# Mutating an antibody Fv against a YbaB/EbfC family protein

The target is a YbaB/EbfC family nucleoid-associated protein from Phycisphaerae: MFDSLKAAGALAGLMKNKEGLKAAGERVRAKLADLRATGQSGGGAVRVTVDGQMKVLEVKLDPALGKHLFAEEGMAELAGNLIAEAVNDALRQSQMMAQRELAREAEAMGLPDMPGLDKLMGG

The starting binder is an antibody Fv: VH: QVQLVQSGAEVKKPGASVKVSCKASGYTFTSYPMHWVRQAPGQGLEWMGYIEPSDDYAKYNEKFKGKATMTSDTSASTAYMELSSLRSDDTAVYYCARGYGGDTLFTYWGQGTTVTVSS VL: DIVMTQSPSTLSASVGDRVTITCKASQSIDDYLAWYQQKPGKAPKLLISDAKKLKSGVPSRFSGSGSGTEFTLTISSLQPDDFATYFCQQDDPLPITFGQGTKLEIK

Folding the sequences together gives this model.
Amino acid sequence: MFDSLKAAGALAGLMKNKEGLKAAGERVRAKLADLRATGQSGGGAVRVTVDGQMKVLEVKLDPALGKHLFAEEGMAELAGNLIAEAVNDALRQSQMMAQRELAREAEAMGLPDMPGLDKLMGG
Amino acid sequence: QVQLVQSGAEVKKPGASVKVSCKASGYTFTSYPMHWVRQAPGQGLEWMGYIEPSDDYAKYNEKFKGKATMTSDTSASTAYMELSSLRSDDTAVYYCARGYGGDTLFTYWGQGTTVTVSS
Amino acid sequence: DIVMTQSPSTLSASVGDRVTITCKASQSIDDYLAWYQQKPGKAPKLLISDAKKLKSGVPSRFSGSGSGTEFTLTISSLQPDDFATYFCQQDDPLPITFGQGTKLEIK
Repeated sequence: MFDSLKAAGALAGLMKNKEGLKAAGERVRAKLADLRATGQSGGGAVRVTVDGQMKVLEVKLDPALGKHLFAEEGMAELAGNLIAEAVNDALRQSQMMAQRELAREAEAMGLPDMPGLDKLMGG
Repeated sequence: QVQLVQSGAEVKKPGASVKVSCKASGYTFTSYPMHWVRQAPGQGLEWMGYIEPSDDYAKYNEKFKGKATMTSDTSASTAYMELSSLRSDDTAVYYCARGYGGDTLFTYWGQGTTVTVSS
Repeated sequence: DIVMTQSPSTLSASVGDRVTITCKASQSIDDYLAWYQQKPGKAPKLLISDAKKLKSGVPSRFSGSGSGTEFTLTISSLQPDDFATYFCQQDDPLPITFGQGTKLEIK
């Protein structure tokens, strides 16, 4: 009952800003395309660069790892696991960058600190 | 509103371990990373890493790999940081911190936990 | 890792003075720069984000400027409450790094 009144007030505030929310979401998406993060694994043997939209841009392998990649059956599986680890590291950083940019826009608009802002901004 | 309350000061001998807690309230604990930052006496701030309580993923600053272990207990809304094999240069104030909206601009800080390592 | 270098390390000033603290990044960080104030025995307080954006509740005598590799925190008319240590922080990319601090002391 009391929570319903708070929820109604928050929803009304968001509806007043619906046009601004869409515009903010588009600004964030455009900004994220310009941002870069690098994930790694195996002490830097694998390095992965992503943008803020979670697009993988580059995968770099240490020459030593690449030299052994197909030499032995176990080495292919090891290399695959290291690549997955580095990609996931990079993708987590991309997610954090998106949260940072959403928080910048939300604060500028006076929106409350809340999870799920990406959905409200048309994401 | 958002509060981060840390465990009390600790005095340890070299070689021991210490586990610092950070109890969160006023928000959904599993929705935000928790960061750890240390400050040695008279020194600046050093970022140690973060934990994501939703799946226990932790990322460490390379400087602190093997020294620090970050964990969380979602049922208690509490993040932990354990320091192992303590040395005198681990003497510092250790802070937990959270960004607004889950970012790396630390709006919310714990009060700090002083860890002193001396014989 | 991006090295953040603050200057000066210590600054002595009087109430009413205009003070300037600088922070240099070892490579371009665009505007991903924050300023914190820390008083003895207390956690840091975020003052400025995105190089220039004053956080809610922070007095308007604080301002930030700069982009790329050089940034400035300015206090236009120093008040007694402003004697503290100030840190800059870069927040892109990881690892997060801070300047070594500038202690602002009463003259």

Binder residues are labelled HC (heavy chain) or LC (light chain), and unlabelled residues belong to the target. Numbering is sequential along each chain. All structures and binding outcomes here are computed predictions, not measurements.

The site is largely helical. Target D89, R92 and M96 face mainly CDR-H1 and CDR-H2, while R100, R104 and E107 pair with charged light-chain residues. Beyond them, a loop from L111 to P115 presents D113 to the heavy chain. Each variant is compared with the working design, the best so far, which is initially the starting Fv.

## 1. HC Y57Q

The prediction for HC Y57Q is impaired binding. The CDR-H2 tyrosine hydrogen-bonds to D89 and lies against R92, whereas glutamine only grazes R92. Glutamine is polar too, but apparently cannot stand in for the broad aromatic ring. Tyrosine stays.

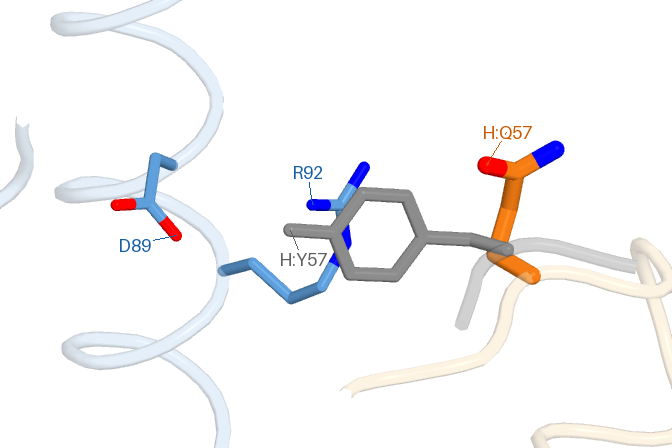
HC Y57Q beside target D89 and R92, with the old side chain in gray, the new one in orange and target residues in blue. In every panel, a dashed line is a polar contact in that particular model; some don't hold up in repeat predictions, and the text doesn't count them.

## 2. LC K53W

LC K53W is expected to bind on par with the working design. The CDR-L2 lysine sits near the like charge of R104, while tryptophan rests against A108. Elsewhere CDR-H3 gains contacts and HC Y57 loses its hydrogen bond to D89. Removing the charge conflict brings no net benefit, so lysine remains.

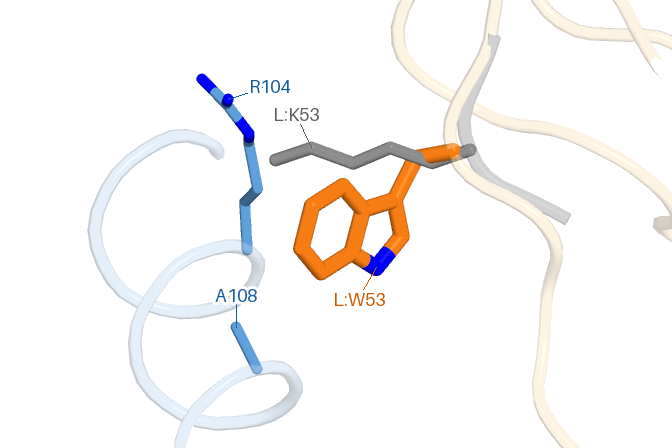
LC K53W with target R104 and A108.

## 3. LC L94H

Relative to the working design, LC L94H makes the predicted interaction neither stronger nor weaker. Leucine in CDR-L3 packs against Q93, but histidine merely brushes Q93 and M96. New contacts from HC Y100 to A103 and HC Y108 to D113 may compensate. The mutation is not kept.

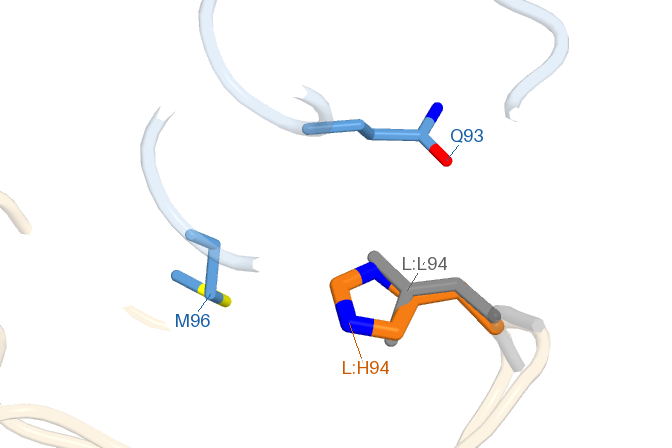
LC L94H with target Q93 and M96.

## 4. LC K55D

The variant carrying LC K55D underperforms the working design in modelled binding. Lysine in CDR-L2 forms a salt bridge with E107, and aspartate finds no lasting partner. The charge reversal probably also introduces repulsion from E107. Lysine is retained.

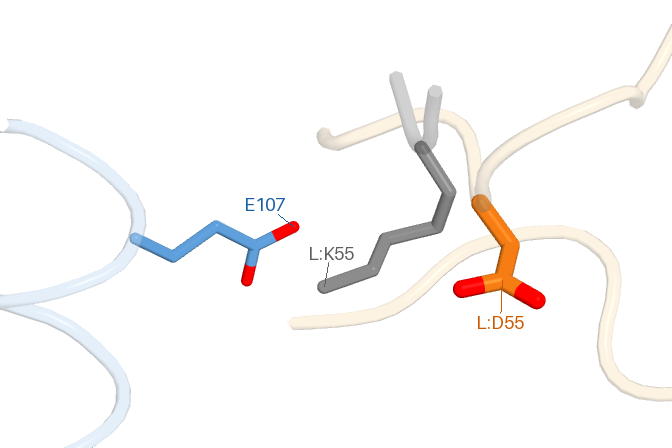
LC K55D with target E107.

## 5. HC Y57L

After HC Y57L, the interface is predicted to be less stable. Leucine loses the tyrosine's contacts with D89 and R92, and the salt bridges from HC E52 and HC D55 to R92 also disappear. Since neither glutamine nor leucine substitutes, the ring may help hold R92 in position. Tyrosine again stays.

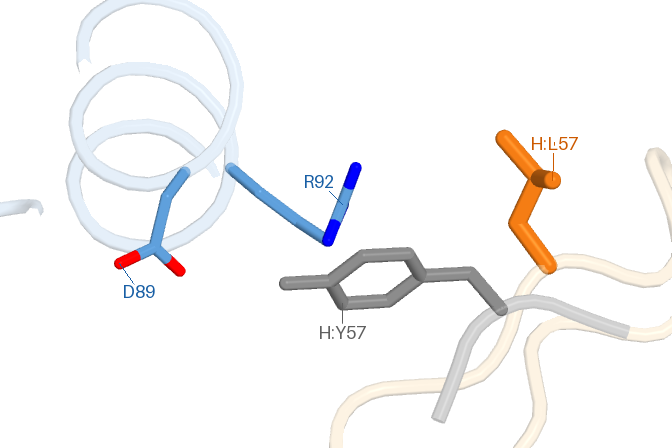
HC Y57L with target D89 and R92.

## 6. LC D92R

The prediction for LC D92R is improved binding. The short CDR-L3 aspartate scarcely reaches L35 and M97. Arginine packs against M97 and hydrogen-bonds to the backbone of R36. Its length probably serves twice, supplying a nonpolar stem for packing and carrying a donor to the backbone. This variant becomes the working design.

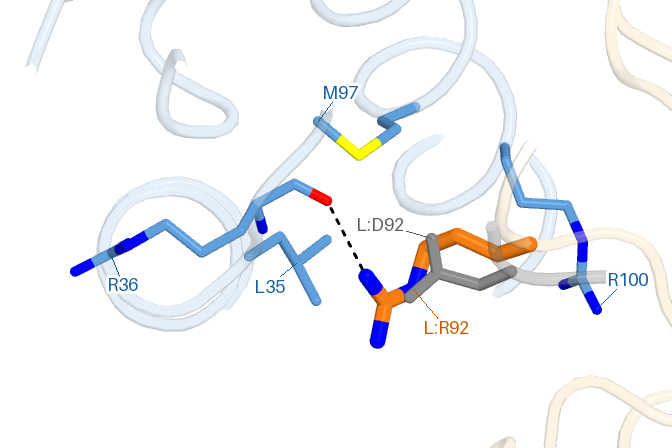
LC D92R with target L35, R36, M97 and R100.

## 7. LC K55R

LC K55R is expected to leave binding level with the working design. Arginine preserves the positive charge and the salt bridge to E107, although CDR-H3 loses contacts with L111 and M96. Either basic side chain seems to serve, and lysine is kept.

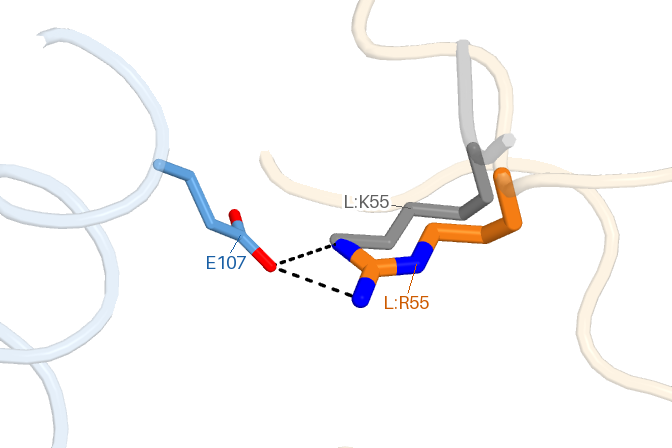
LC K55R with target E107.

## 8. LC D31E

Compared with the working design, LC D31E leaves the computed interaction about as strong. Aspartate in CDR-L1 pairs with R104, and the longer glutamate bridges to both R104 and K31. However, LC K53 now lies near the like charge of R104, which may offset the gain. Aspartate remains.

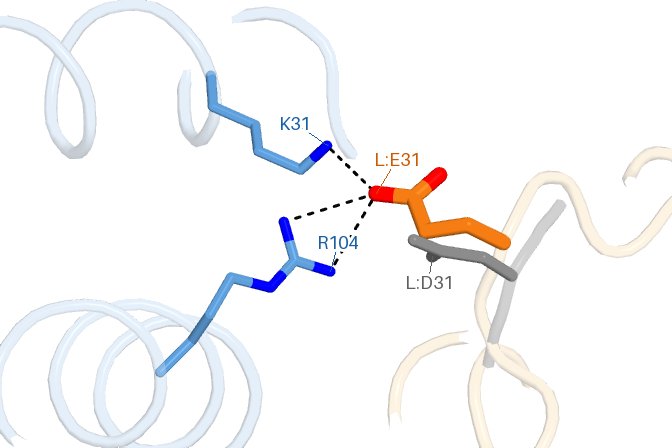
LC D31E with target K31 and R104.

## 9. HC Y32L

The variant carrying HC Y32L matches the working design in predicted binding. The CDR-H1 tyrosine hydrogen-bonds to D113 and rests on P115, while leucine only skims P115. A new hydrogen bond from HC Y100 to the P112 backbone may make up the difference. The mutation is set aside.

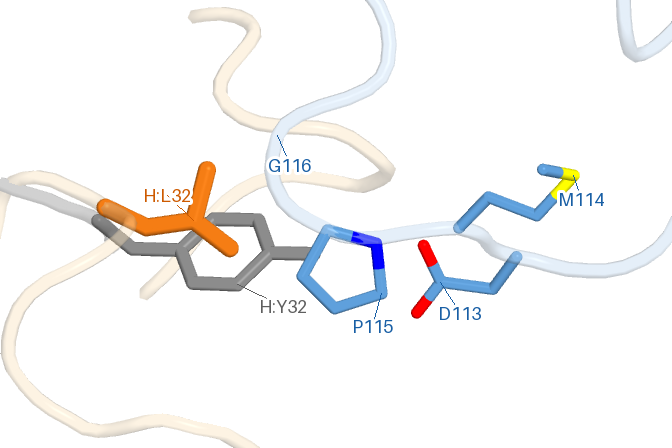
HC Y32L with target D113, M114, P115 and G116.

## 10. LC K55H

After LC K55H, the modelled interface is about as stable as before. Histidine gives up the E107 salt bridge, and heavy-chain contacts with D113 and P115 lapse too. The contacts do not explain this tolerance. It does suggest that aspartate suffers here from its negative charge more than from the missing bridge. Lysine stays.

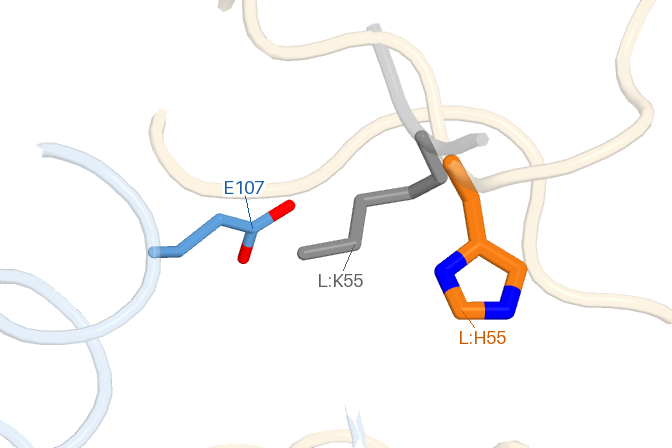
LC K55H with target E107.

## 11. HC H35M

The prediction for HC H35M is essentially unaltered binding. Histidine in CDR-H1 makes only marginal contact with M96 in the working design, and methionine packs against it. The closer nonpolar contact apparently adds little, so histidine is retained.

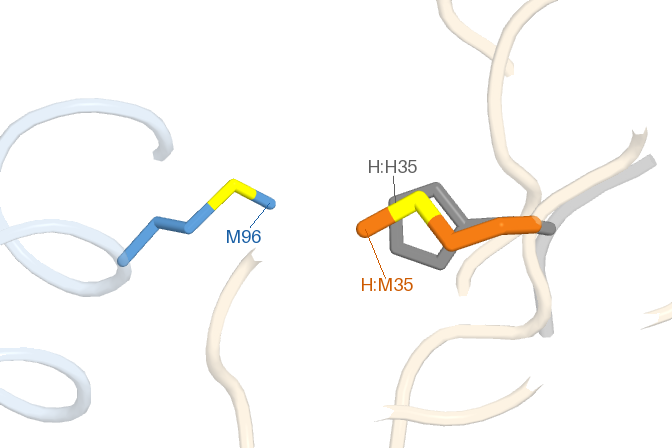
HC H35M with target M96.

## 12. HC E52N

HC E52N is expected to make the binder superior to the working design. Glutamate in CDR-H2 forms a salt bridge with target R92, which asparagine hardly contacts, and HC Y32 also loses its packing on P115. These losses do not explain the gain. One possibility is that a neutral residue eases charge crowding beside HC D55, which also pairs with R92. The mutation is carried forward.

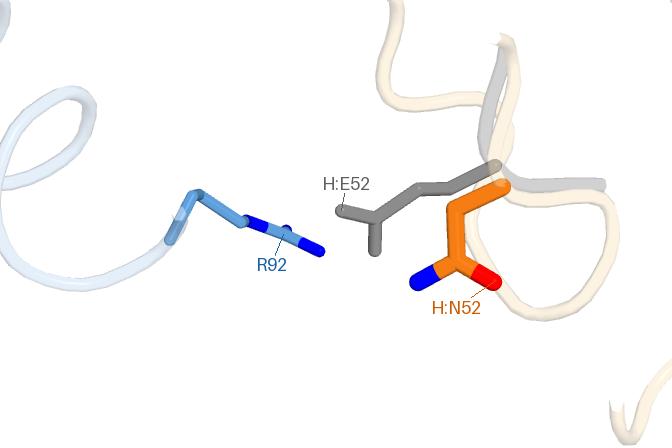
HC E52N with target R92.

## 13. LC D50L

Relative to the working design, LC D50L weakens the predicted interaction. The CDR-L2 aspartate bridges to both R100 and R104, but leucine keeps only the packing against R104. LC D91 switches its salt bridge from R100 to R104, and HC D103 loses its packing on R100 and A103. The two arginines seem to need a countercharge here, and aspartate stays.

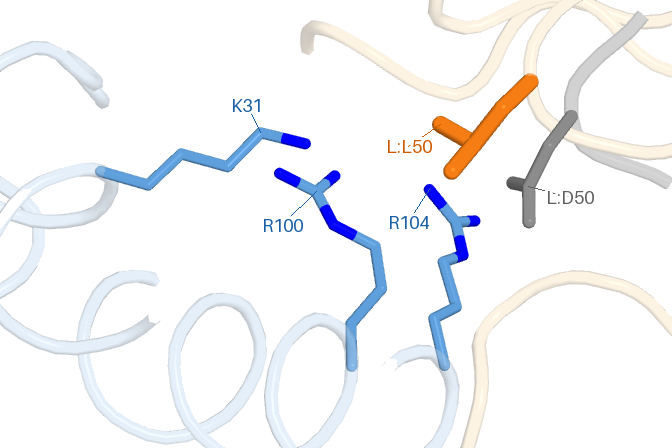
LC D50L with target K31, R100 and R104.

## 14. HC Y100W

The variant carrying HC Y100W outperforms the working design in computed binding. The CDR-H3 tyrosine packs against E107 and D113 and hydrogen-bonds to the backbone of L111 and D113. Tryptophan forgoes those bonds but spreads across A103, A106, E107, L111, P112 and D113. Its larger ring plausibly fills the space between helix and loop better. The mutation joins the working design.

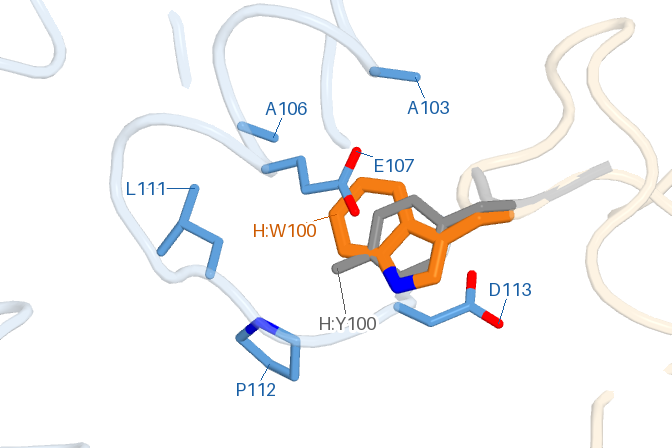
HC Y100W with target A103, A106, E107, L111, P112 and D113.

## 15. HC R98S

After HC R98S, the interface is predicted to be far less stable. Arginine in CDR-H3 forms a salt bridge with D113, whereas serine makes no persistent contact. The binder shifts, HC Y32 loses its hydrogen bonds to D113 and the M114 backbone, and LC D50 approaches the like charge of E107. Because the same bridge lapses harmlessly in variant 10, arginine probably also supports the wider binding geometry. It is retained.

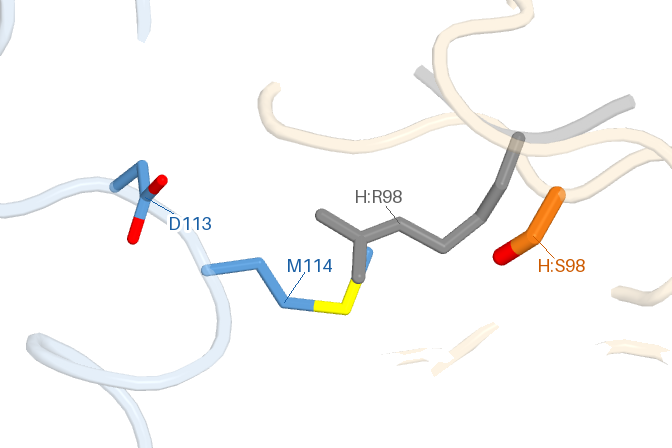
HC R98S with target D113 and M114.

## 16. LC D31Q

The prediction for LC D31Q is binding much as before. Glutamine drops the aspartate's salt bridge to R104 and only grazes K31. HC D103 now pairs with R104, which may compensate, although R100 loses some contacts. The mutation is not adopted.

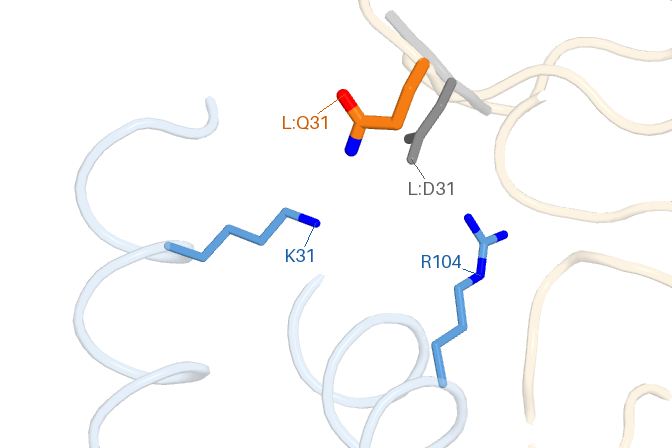
LC D31Q with target K31 and R104.

## The resulting design

The best design combines LC D92R, HC E52N and HC Y100W, and is predicted to bind far better than the starting Fv.

Its sequence is: VH: QVQLVQSGAEVKKPGASVKVSCKASGYTFTSYPMHWVRQAPGQGLEWMGYINPSDDYAKYNEKFKGKATMTSDTSASTAYMELSSLRSDDTAVYYCARGWGGDTLFTYWGQGTTVTVSS VL: DIVMTQSPSTLSASVGDRVTITCKASQSIDDYLAWYQQKPGKAPKLLISDAKKLKSGVPSRFSGSGSGTEFTLTISSLQPDDFATYFCQQDRPLPITFGQGTKLEIK

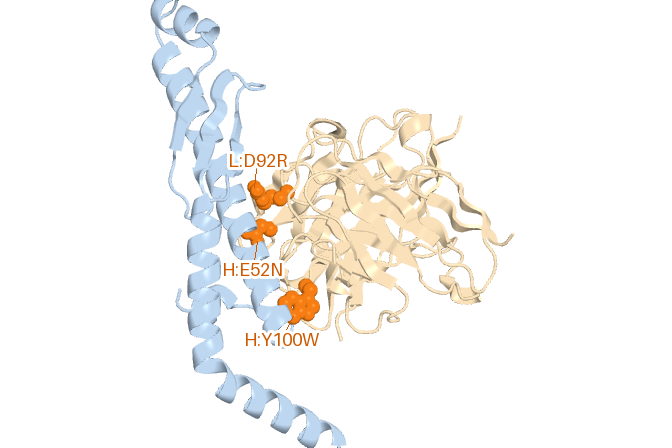
The whole final complex, with the target in pale blue, the binder in pale orange and the side chains changed by LC D92R, HC E52N and HC Y100W as orange spheres.

## What this target wants

At the target's loop, the predictions favor arginine at HC position 98, facing D113, and tryptophan at HC 100, spanning loop and helix. Around target R92 they favor tyrosine at HC 57, and asparagine over glutamate at HC 52. On the light chain they favor an acid at LC 50 for R100 and R104, and a long arginine at LC 92 to reach M97 and the R36 backbone.

HC 32 and 35 and LC 31, 53 and 94 tolerate the replacements tried without predicted gain. The changes to avoid are shortening HC 98 to serine, removing the ring at HC 57, making LC 50 nonpolar, and placing a negative charge at LC 55 opposite E107.